Side-chain swaps in a minibinder against an ABC transporter ATP-binding protein

The target was the ATP-binding protein of an ABC transporter from Coriobacteriia, or possibly one domain of it.

Target sequence: MHIIDVSELTFGYTADPVLRGIDFCVEKGEACCITGENGSGKSTLLKVLLGELKGFKGKVELFGTPIDKLTDLTRIGYVPQASVMDKVAFPTTCCEMVCLGLYNDFGFIKVPRKKHIQKASTALKQMGLSTYINVPFNELSGGLQQRVMITRALINNPQLLILDEPTAGVDNDSKISFLDTLERIRKERDITTLLVSHELELVCRHVSFDATYKIDAGRMNRA

Starting minibinder sequence: MKKLSPKERKERLFEAYVKKKEIFKILKKIYSSIGLMNEEEKVKLNKEASDIYAEIQEILRNS

The two are predicted to dock like this:
């Protein structure tokens, strides 16, 4: 079964396409890497896959369902770029950050309830972050911040994990630690994984990808 | 110096709770963002969140 199935995907913000007939698929339990330079179309592809962009041509299906008909996005775990993690200066705790993965279950008032706090705390303990549960997220090193964000991404037991430049702007020892943690978790949970990175050689040393692709000027080929 | 009645205290706690909702809306917006966020938008969201956080702390501070 294809978890991701993309055929002839074409999209542009203007008449000049950014994505130019993209084809690829990811099977259940597979790990796939997409590489390319900044500006090649990586972020645009991710926005289509995550349902943020409409008006594309071609076929885009997740879990056998066209993206425009997909109603439950909690089936996808998303780890944003490390540079996004530097954007907030106020002291939101790691537990509160992980609770964001449960946002759609908060109820009428969108604030975490005791059950969400308990679930987030348990998930952080299982990720080796017990001492950081009530620590402000912005006080953590970049590597610890990424471990918190992967905890958040996994909290709903997703079928697909998408990681967007997870090693960009991170020190080398933290990159390696993160990638080793990712490889262990994806194997243990048998989770379908899509990793977008410009550091192909590094990520391939630590994660066993079933396929690697390169986007160049909106076109995708096996790398 | 003003000491709050039980009713006034309950209203203050509810106000703080409602403002906390706004914090989570901002966090959701920031940490669900795909790709690089516009620098001006980042600055705006950080200031909005910091202002709300300060308001919550003031509401929760007892006399």
């Amino acid at each position: 079964m294809h978890i991701i199935d993309v055929s002839e995907l074409t999209f542009g913000y203007t008449a000049d396409p950014v994505l130019r007939g993209i084809d690829f698929c990811v099977e259940k339990g597979e790990a796939c890497c997409i590489t390319g330079e900044n500006g090649s179309g990586k972020s645009t592809l991710l926005k289509v896959l995550l349902g943020e962009l409409k008006g594309f041509k071609g076929k885009v299906e997740l879990f056998g369902t066209p993206i425009d008909k997909l109603t439950d996005l909690t089936r996808i775990g998303y780890v944003p770029q490390a540079s996004v993690m530097d954007k907030v200066a106020f002291p939101t705790t790691c537990c509160e950050m992980v609770c964001l993965g449960l946002y759609n279950d908060f109820g009428f008032i969108k604030v975490p309830r005791k059950k969400h706090i308990q679930k987030a705390s348990t998930a952080l303990k299982q990720m080796g972050l017990s001492t950081y549960i009530n620590v402000p997220f912005n006080e953590l090193s970049g590597g610890l911040q990424q471990r918190v964000m992967i905890t958040r991404a996994l909290i709903n037991n997703p079928q697909l994990l998408i990681l967007d430049e997870p090693t960009a702007g991170v020190d080398n020892d933290s990159k390696i630690s993160f990638l080793d943690t990712l490889e262990r978790i994806r194997k243990e949970r048998d989770i379908t994984t899509l990793l977008v990175s410009h550091e192909l050689e590094l990520v391939c040393r630590h994660v066993s990808f079933d396929a690697t692709y390169k986007i160049d000027a909106g076109r995708m080929n096996r790398a | 110096m003003k000491k709050l009645s039980p009713k006034e205290r309950k209203e203050r706690l509810f106000e703080a709770y409602v403002k906390k909702k706004e914090i989570f809306k901002i966090l959701k917006k920031i940490y669900s963002s795909i790709g690089l966020m516009n620098e001006e938008e980042k600055v705006k969201l950080n200031k909005e969140a910091s202002d709300i956080y300060a308001e919550i702390q003031e509401i929760l501070r007892n006399s």

Every structure and binding effect described here was predicted by computation rather than measured.

Trial 1 swapped the binder's phenylalanine 24 to valine and lysine 42 to arginine, giving a poorer predicted binder. Phe24, in the first helix, had rested against target Glu96 and Pro112, and Lys42, in the second, against target Lys87. The variant could not be placed reliably on the target, so its contacts were unknown. Valine may have been too short to replace the ring, but neither swap was tested alone.

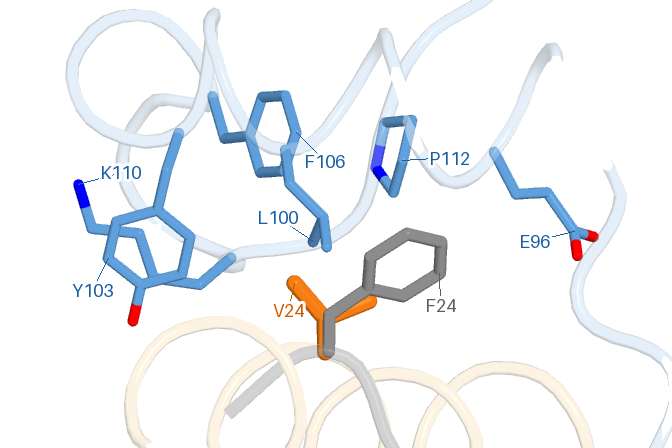
Phenylalanine 24 to valine near target Glu96 and Pro112, with the old side chain in gray, the new one in orange and target residues in blue. Throughout, dashed lines are the polar contacts of just the one model drawn; the text counts only contacts that most of the models share.

Trial 2 changed lysine 21 to glycine, and the result was a far better predicted binder. Lys21, in the first helix, had lain against target Lys110, whereas glycine only grazed target Ile109, Lys110 and Val111. Binder Phe14 now reached target Ile109, and binder Lys25 met target Lys110. Removing the side chain probably let the helix settle against this target loop. The variant became the running best.

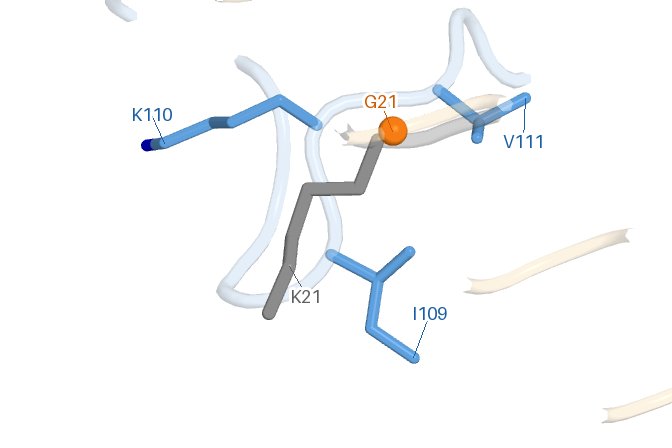
Lysine 21 to glycine beside target Ile109, Lys110 and Val111.

In trial 3, tyrosine 17 to leucine made a predicted binder about as good as the running best, which was retained. Both side chains reached from the first helix to target Ile109 and Val111, suggesting that this nonpolar patch needed neither an aromatic ring nor a hydroxyl.

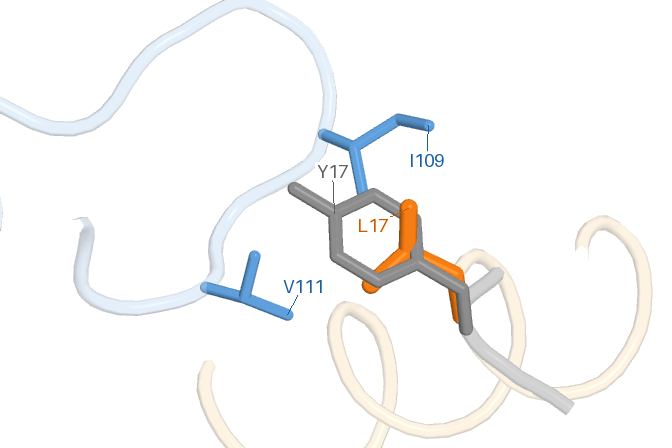
Tyrosine 17 to leucine beside target Ile109 and Val111.

Trial 4, glycine 21 to tyrosine, produced a far poorer predicted binder. The ring made fuller contact with target Ile109 and Lys110 than glycine had, but binder Phe14 and Lys25 lost their hold on those same residues. A large side chain here seemed to act as a wedge, touching the loop itself while holding its neighbors away. Gly21 stayed.

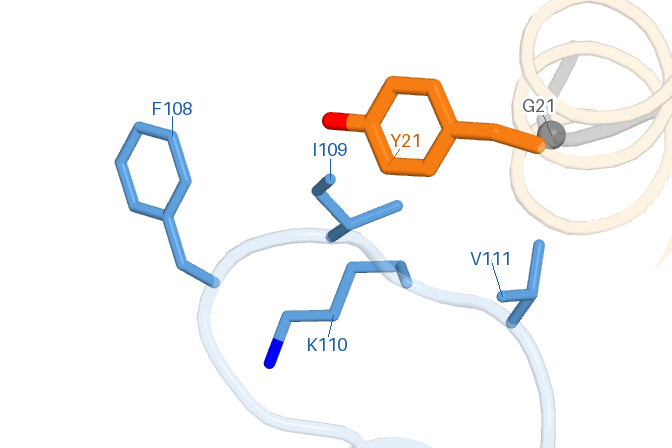
Glycine 21 to tyrosine at the target loop from Phe108 to Val111.

Trial 5 combined phenylalanine 24 to histidine with lysine 25 to leucine, and the variant was a poorer predicted binder. Phe24 had touched target Glu96, Lys110 and Pro112. Histidine kept Pro112, met target Leu100 and Val111, and formed a hydrogen bond to the Lys110 backbone. Binder position 25 traded target Lys110 for Tyr103. The new bond may not have repaid the cost of burying a more polar ring, although the leucine could also have been responsible. Both swaps were dropped.

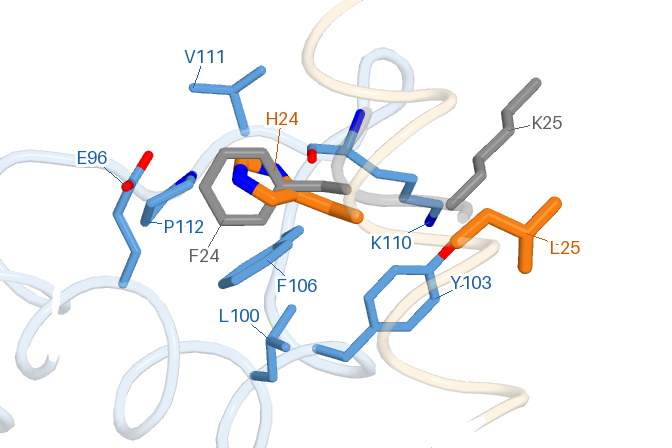
Phenylalanine 24 to histidine and lysine 25 to leucine among target Glu96, Leu100, Tyr103, Lys110 and Pro112.

Swapping tyrosine 17 to methionine in trial 6 left predicted binding about level with the running best. Methionine covered target Ile109 and Val111 as tyrosine had, again suggesting tolerance for different hydrophobic side chains. Added contacts elsewhere, including those of binder Phe24 with target Leu100 and Val111, brought no clear benefit, and the swap was not kept.

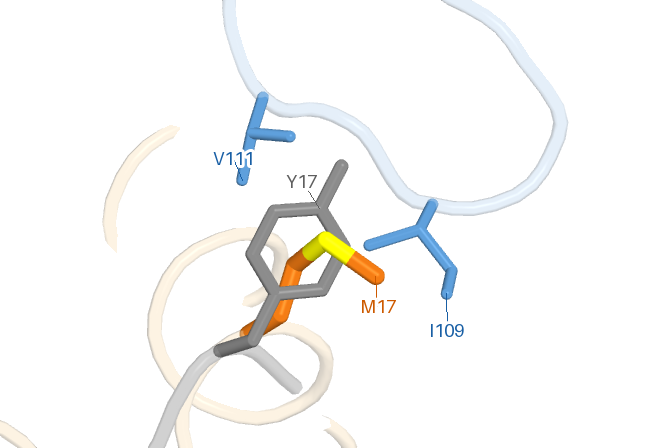
Tyrosine 17 to methionine beside target Ile109 and Val111.

Trial 7, valine 18 to serine, yielded a comparable predicted binder and left the running best in place. Either residue only brushed target Ile109, so this first-helix position was probably too peripheral for its polarity to matter much.

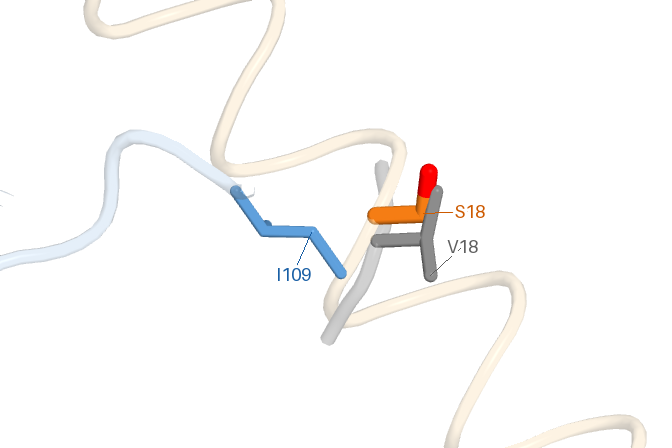
Valine 18 to serine near target Ile109.

Trial 8 paired lysine 28 to tyrosine with isoleucine 34 to proline, and predicted binding was essentially unchanged. Position 28, in the first helix, stayed against target Tyr103. In the loop between the binder's helices, Ile34 had contacted target Leu46, Lys47, Leu50, Glu52 and Tyr78, and proline gave up Leu46 and Lys47. The swaps may each have been neutral or may have offset one another. Neither was carried forward.

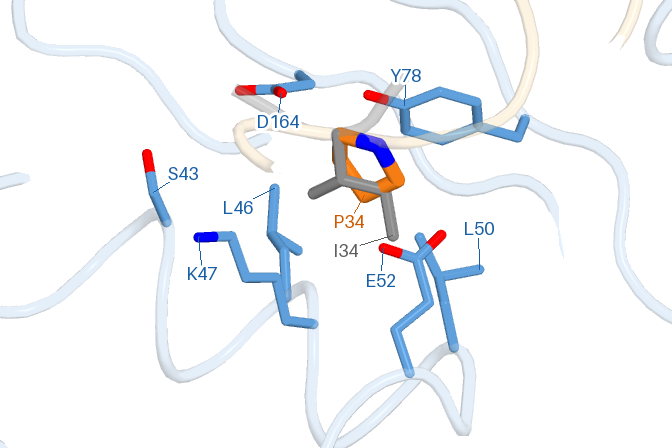
Isoleucine 34 to proline among target Leu46, Lys47, Leu50, Glu52 and Tyr78.

In trial 9, tyrosine 17 to phenylalanine and serine 50 to tyrosine together gave a better predicted binder. Phe17 kept target Ile109 and Val111 and added Arg113. In the second helix, Ser50 had scarcely reached target Ala89 and Phe90, whereas Tyr50 lay along both and Pro91 and formed a hydrogen bond to the Ala89 backbone. Binder Leu27 lost target Phe90, and binder Tyr53 lost target Pro91. Tyrosine plausibly suited this loop, which offered both nonpolar surface and an accessible backbone, but the gain could not be assigned to either swap. Both joined Gly21 in the running best.

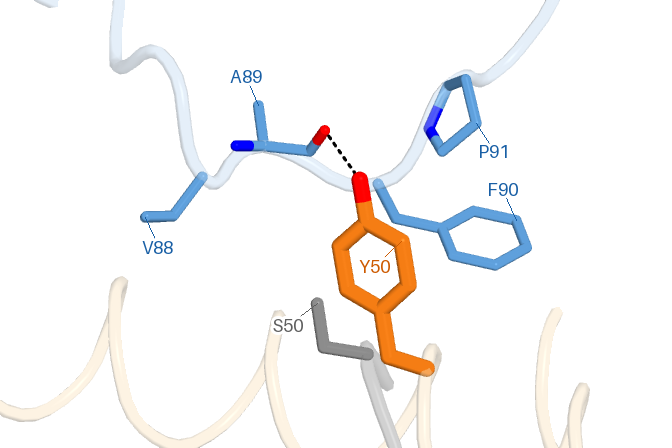
Serine 50 to tyrosine beside target Val88, Ala89, Phe90 and Pro91.

Trial 10 changed isoleucine 23 to methionine and isoleucine 34 to tyrosine, making a far poorer predicted binder. Position 23, in the first helix, still touched target Phe90. Tyr34, however, left the isoleucine's site at target Lys47, Leu50, Glu52 and Tyr78 for Val84 and Val88. The ring may have been too bulky for that site, though its effect was not isolated. The pair was set aside.

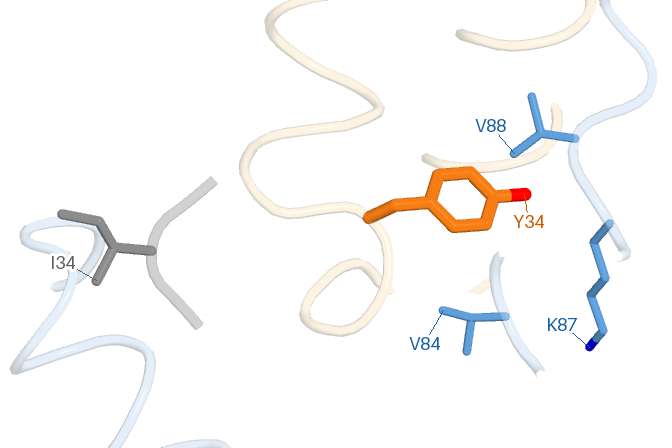
Isoleucine 34 to tyrosine near target Val84, Lys87 and Val88, with the old binder laid onto the new pose.

With glycine 21 to glutamate and tyrosine 31 to methionine, trial 11 gave a much poorer predicted binder, which was not kept. Glu21 pressed against the target loop that glycine had skimmed and formed a hydrogen bond to its backbone at Lys110, but the binder shifted, and its Phe14 and Val18 lost target Ile109. Tyr31, in the first helix, had contacted target Met97 and Phe137 and made a backbone hydrogen bond with target Arg152. Methionine touched target Met97 and Met149 and lacked that bond. Crowding at position 21 and loss of the tyrosine could both have contributed.

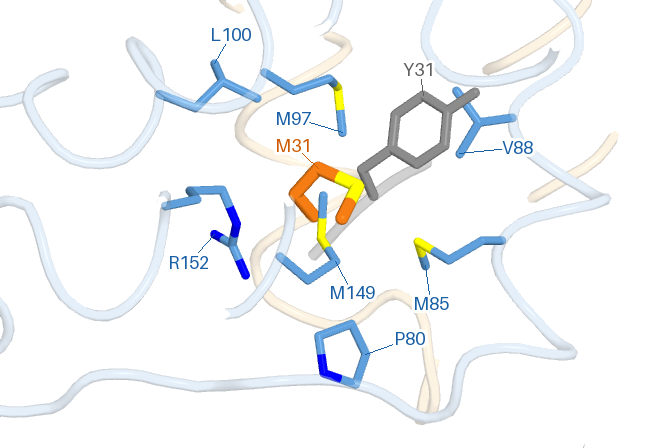
Tyrosine 31 to methionine among target Met97, Met149 and Arg152.

Trial 12, tyrosine 31 to phenylalanine, resulted in a poorer predicted binder. The ring kept target Met97 and exchanged Phe137 for Val88 and Met149. The hydrogen bond with target Arg152 disappeared, as did that between binder Gly35 and target Asp164. Since only a hydroxyl had been removed, that group probably helped position the ring and the nearby binder loop. Tyr31 was retained.

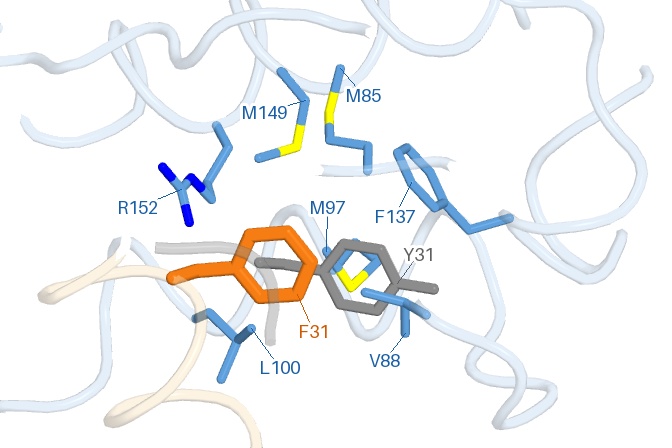
Tyrosine 31 to phenylalanine among target Val88, Met97, Phe137, Met149 and Arg152.

In trial 13, isoleucine 34 to proline alone made a poorer predicted binder than the running best. Proline kept target Leu50 and Tyr78 and gained Leu46, but lost Lys47 and Glu52. Binder Lys42 and Asn46 also lost hydrogen bonds to the target backbone. Its compact, rigid ring may have fitted less well, and Ile34 stayed. The neutral result in trial 8 could have reflected the accompanying Tyr28 or the earlier running best.

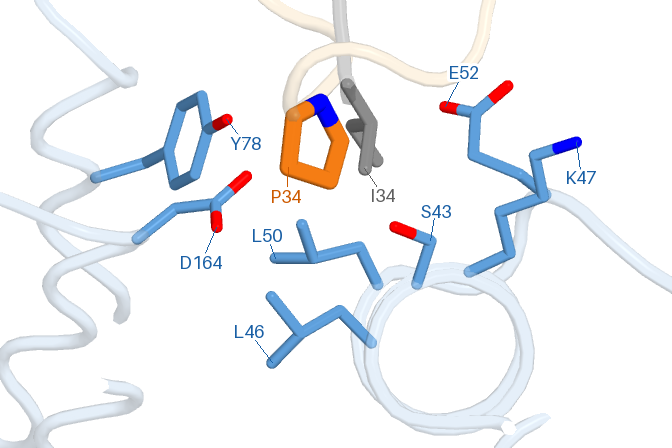
Isoleucine 34 to proline beside target Leu46, Lys47, Leu50, Glu52 and Tyr78.

Trial 14 swapped serine 33 to valine, and the outcome was a poorer predicted binder that was not carried forward. Ser33, in the binder's loop, had made only glancing contact with target Tyr78 and Pro80. Valine leaned on target Glu52, while binder Ile34 traded target Lys47 for Pro80 and binder Tyr31 traded target Phe137 for Leu100. A branched side chain may have disturbed the loop, but these mixed changes offered no clear explanation.

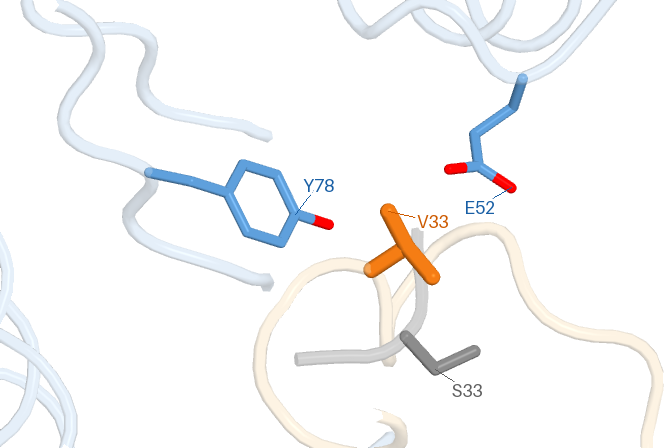
Serine 33 to valine near target Glu52 and Tyr78.

Trial 15 joined isoleucine 23 to lysine with leucine 27 to valine and produced a far poorer predicted binder. Lys23 gave up the isoleucine's contact with target Phe90 and hardly reached Glu96. A helical turn away, Val27 touched target Phe90 in place of Thr92 and Leu100, and the binder shifted. Adding a charge and shortening a side chain probably weakened this hydrophobic face, in unknown shares. Neither swap was kept.

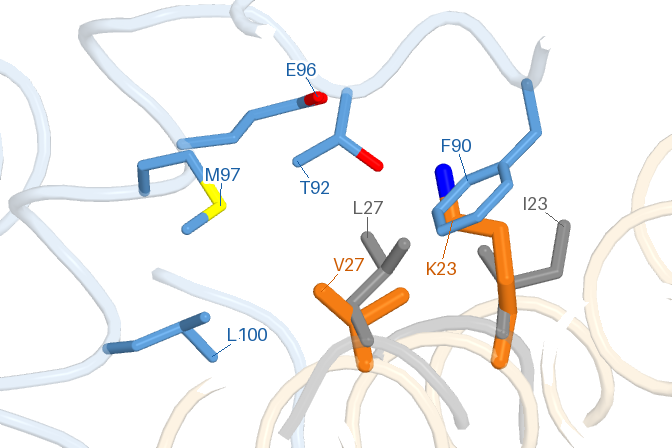
Leucine 27 to valine and isoleucine 23 to lysine near target Phe90, Thr92, Glu96 and Leu100.

The best design overall came from trial 9 and was a far better predicted binder than the start. It carried lysine 21 to glycine, tyrosine 17 to phenylalanine and serine 50 to tyrosine.

Final minibinder sequence: MKKLSPKERKERLFEAFVKKGEIFKILKKIYSSIGLMNEEEKVKLNKEAYDIYAEIQEILRNS

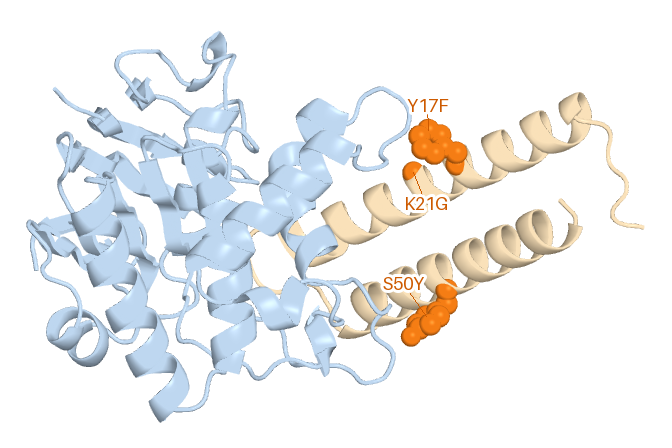
The whole final complex, with the target in pale blue, the binder in pale orange and side chains that differ from the start as orange spheres.

The predictions favored a first helix lying close to the target loop from Ile109 to Val111, with glycine at binder position 21 and a hydrophobic residue at 17. Further along, they favored binder Ile23, Phe24 and Leu27 against target Phe90, Pro112 and Leu100, on evidence from paired swaps, and tyrosine at 31 near target Met97 and Arg152. The binder's loop fared best with serine at 33 and isoleucine at 34. In the second helix, tyrosine at 50 against target Ala89 to Pro91 was favored, at least alongside binder Phe17. The predictions argued against large side chains at 21, removing the hydroxyl at 31, valine at 33 and proline at 34, and, less certainly, against tyrosine at 34 and smaller or more polar residues at 23, 24 and 27.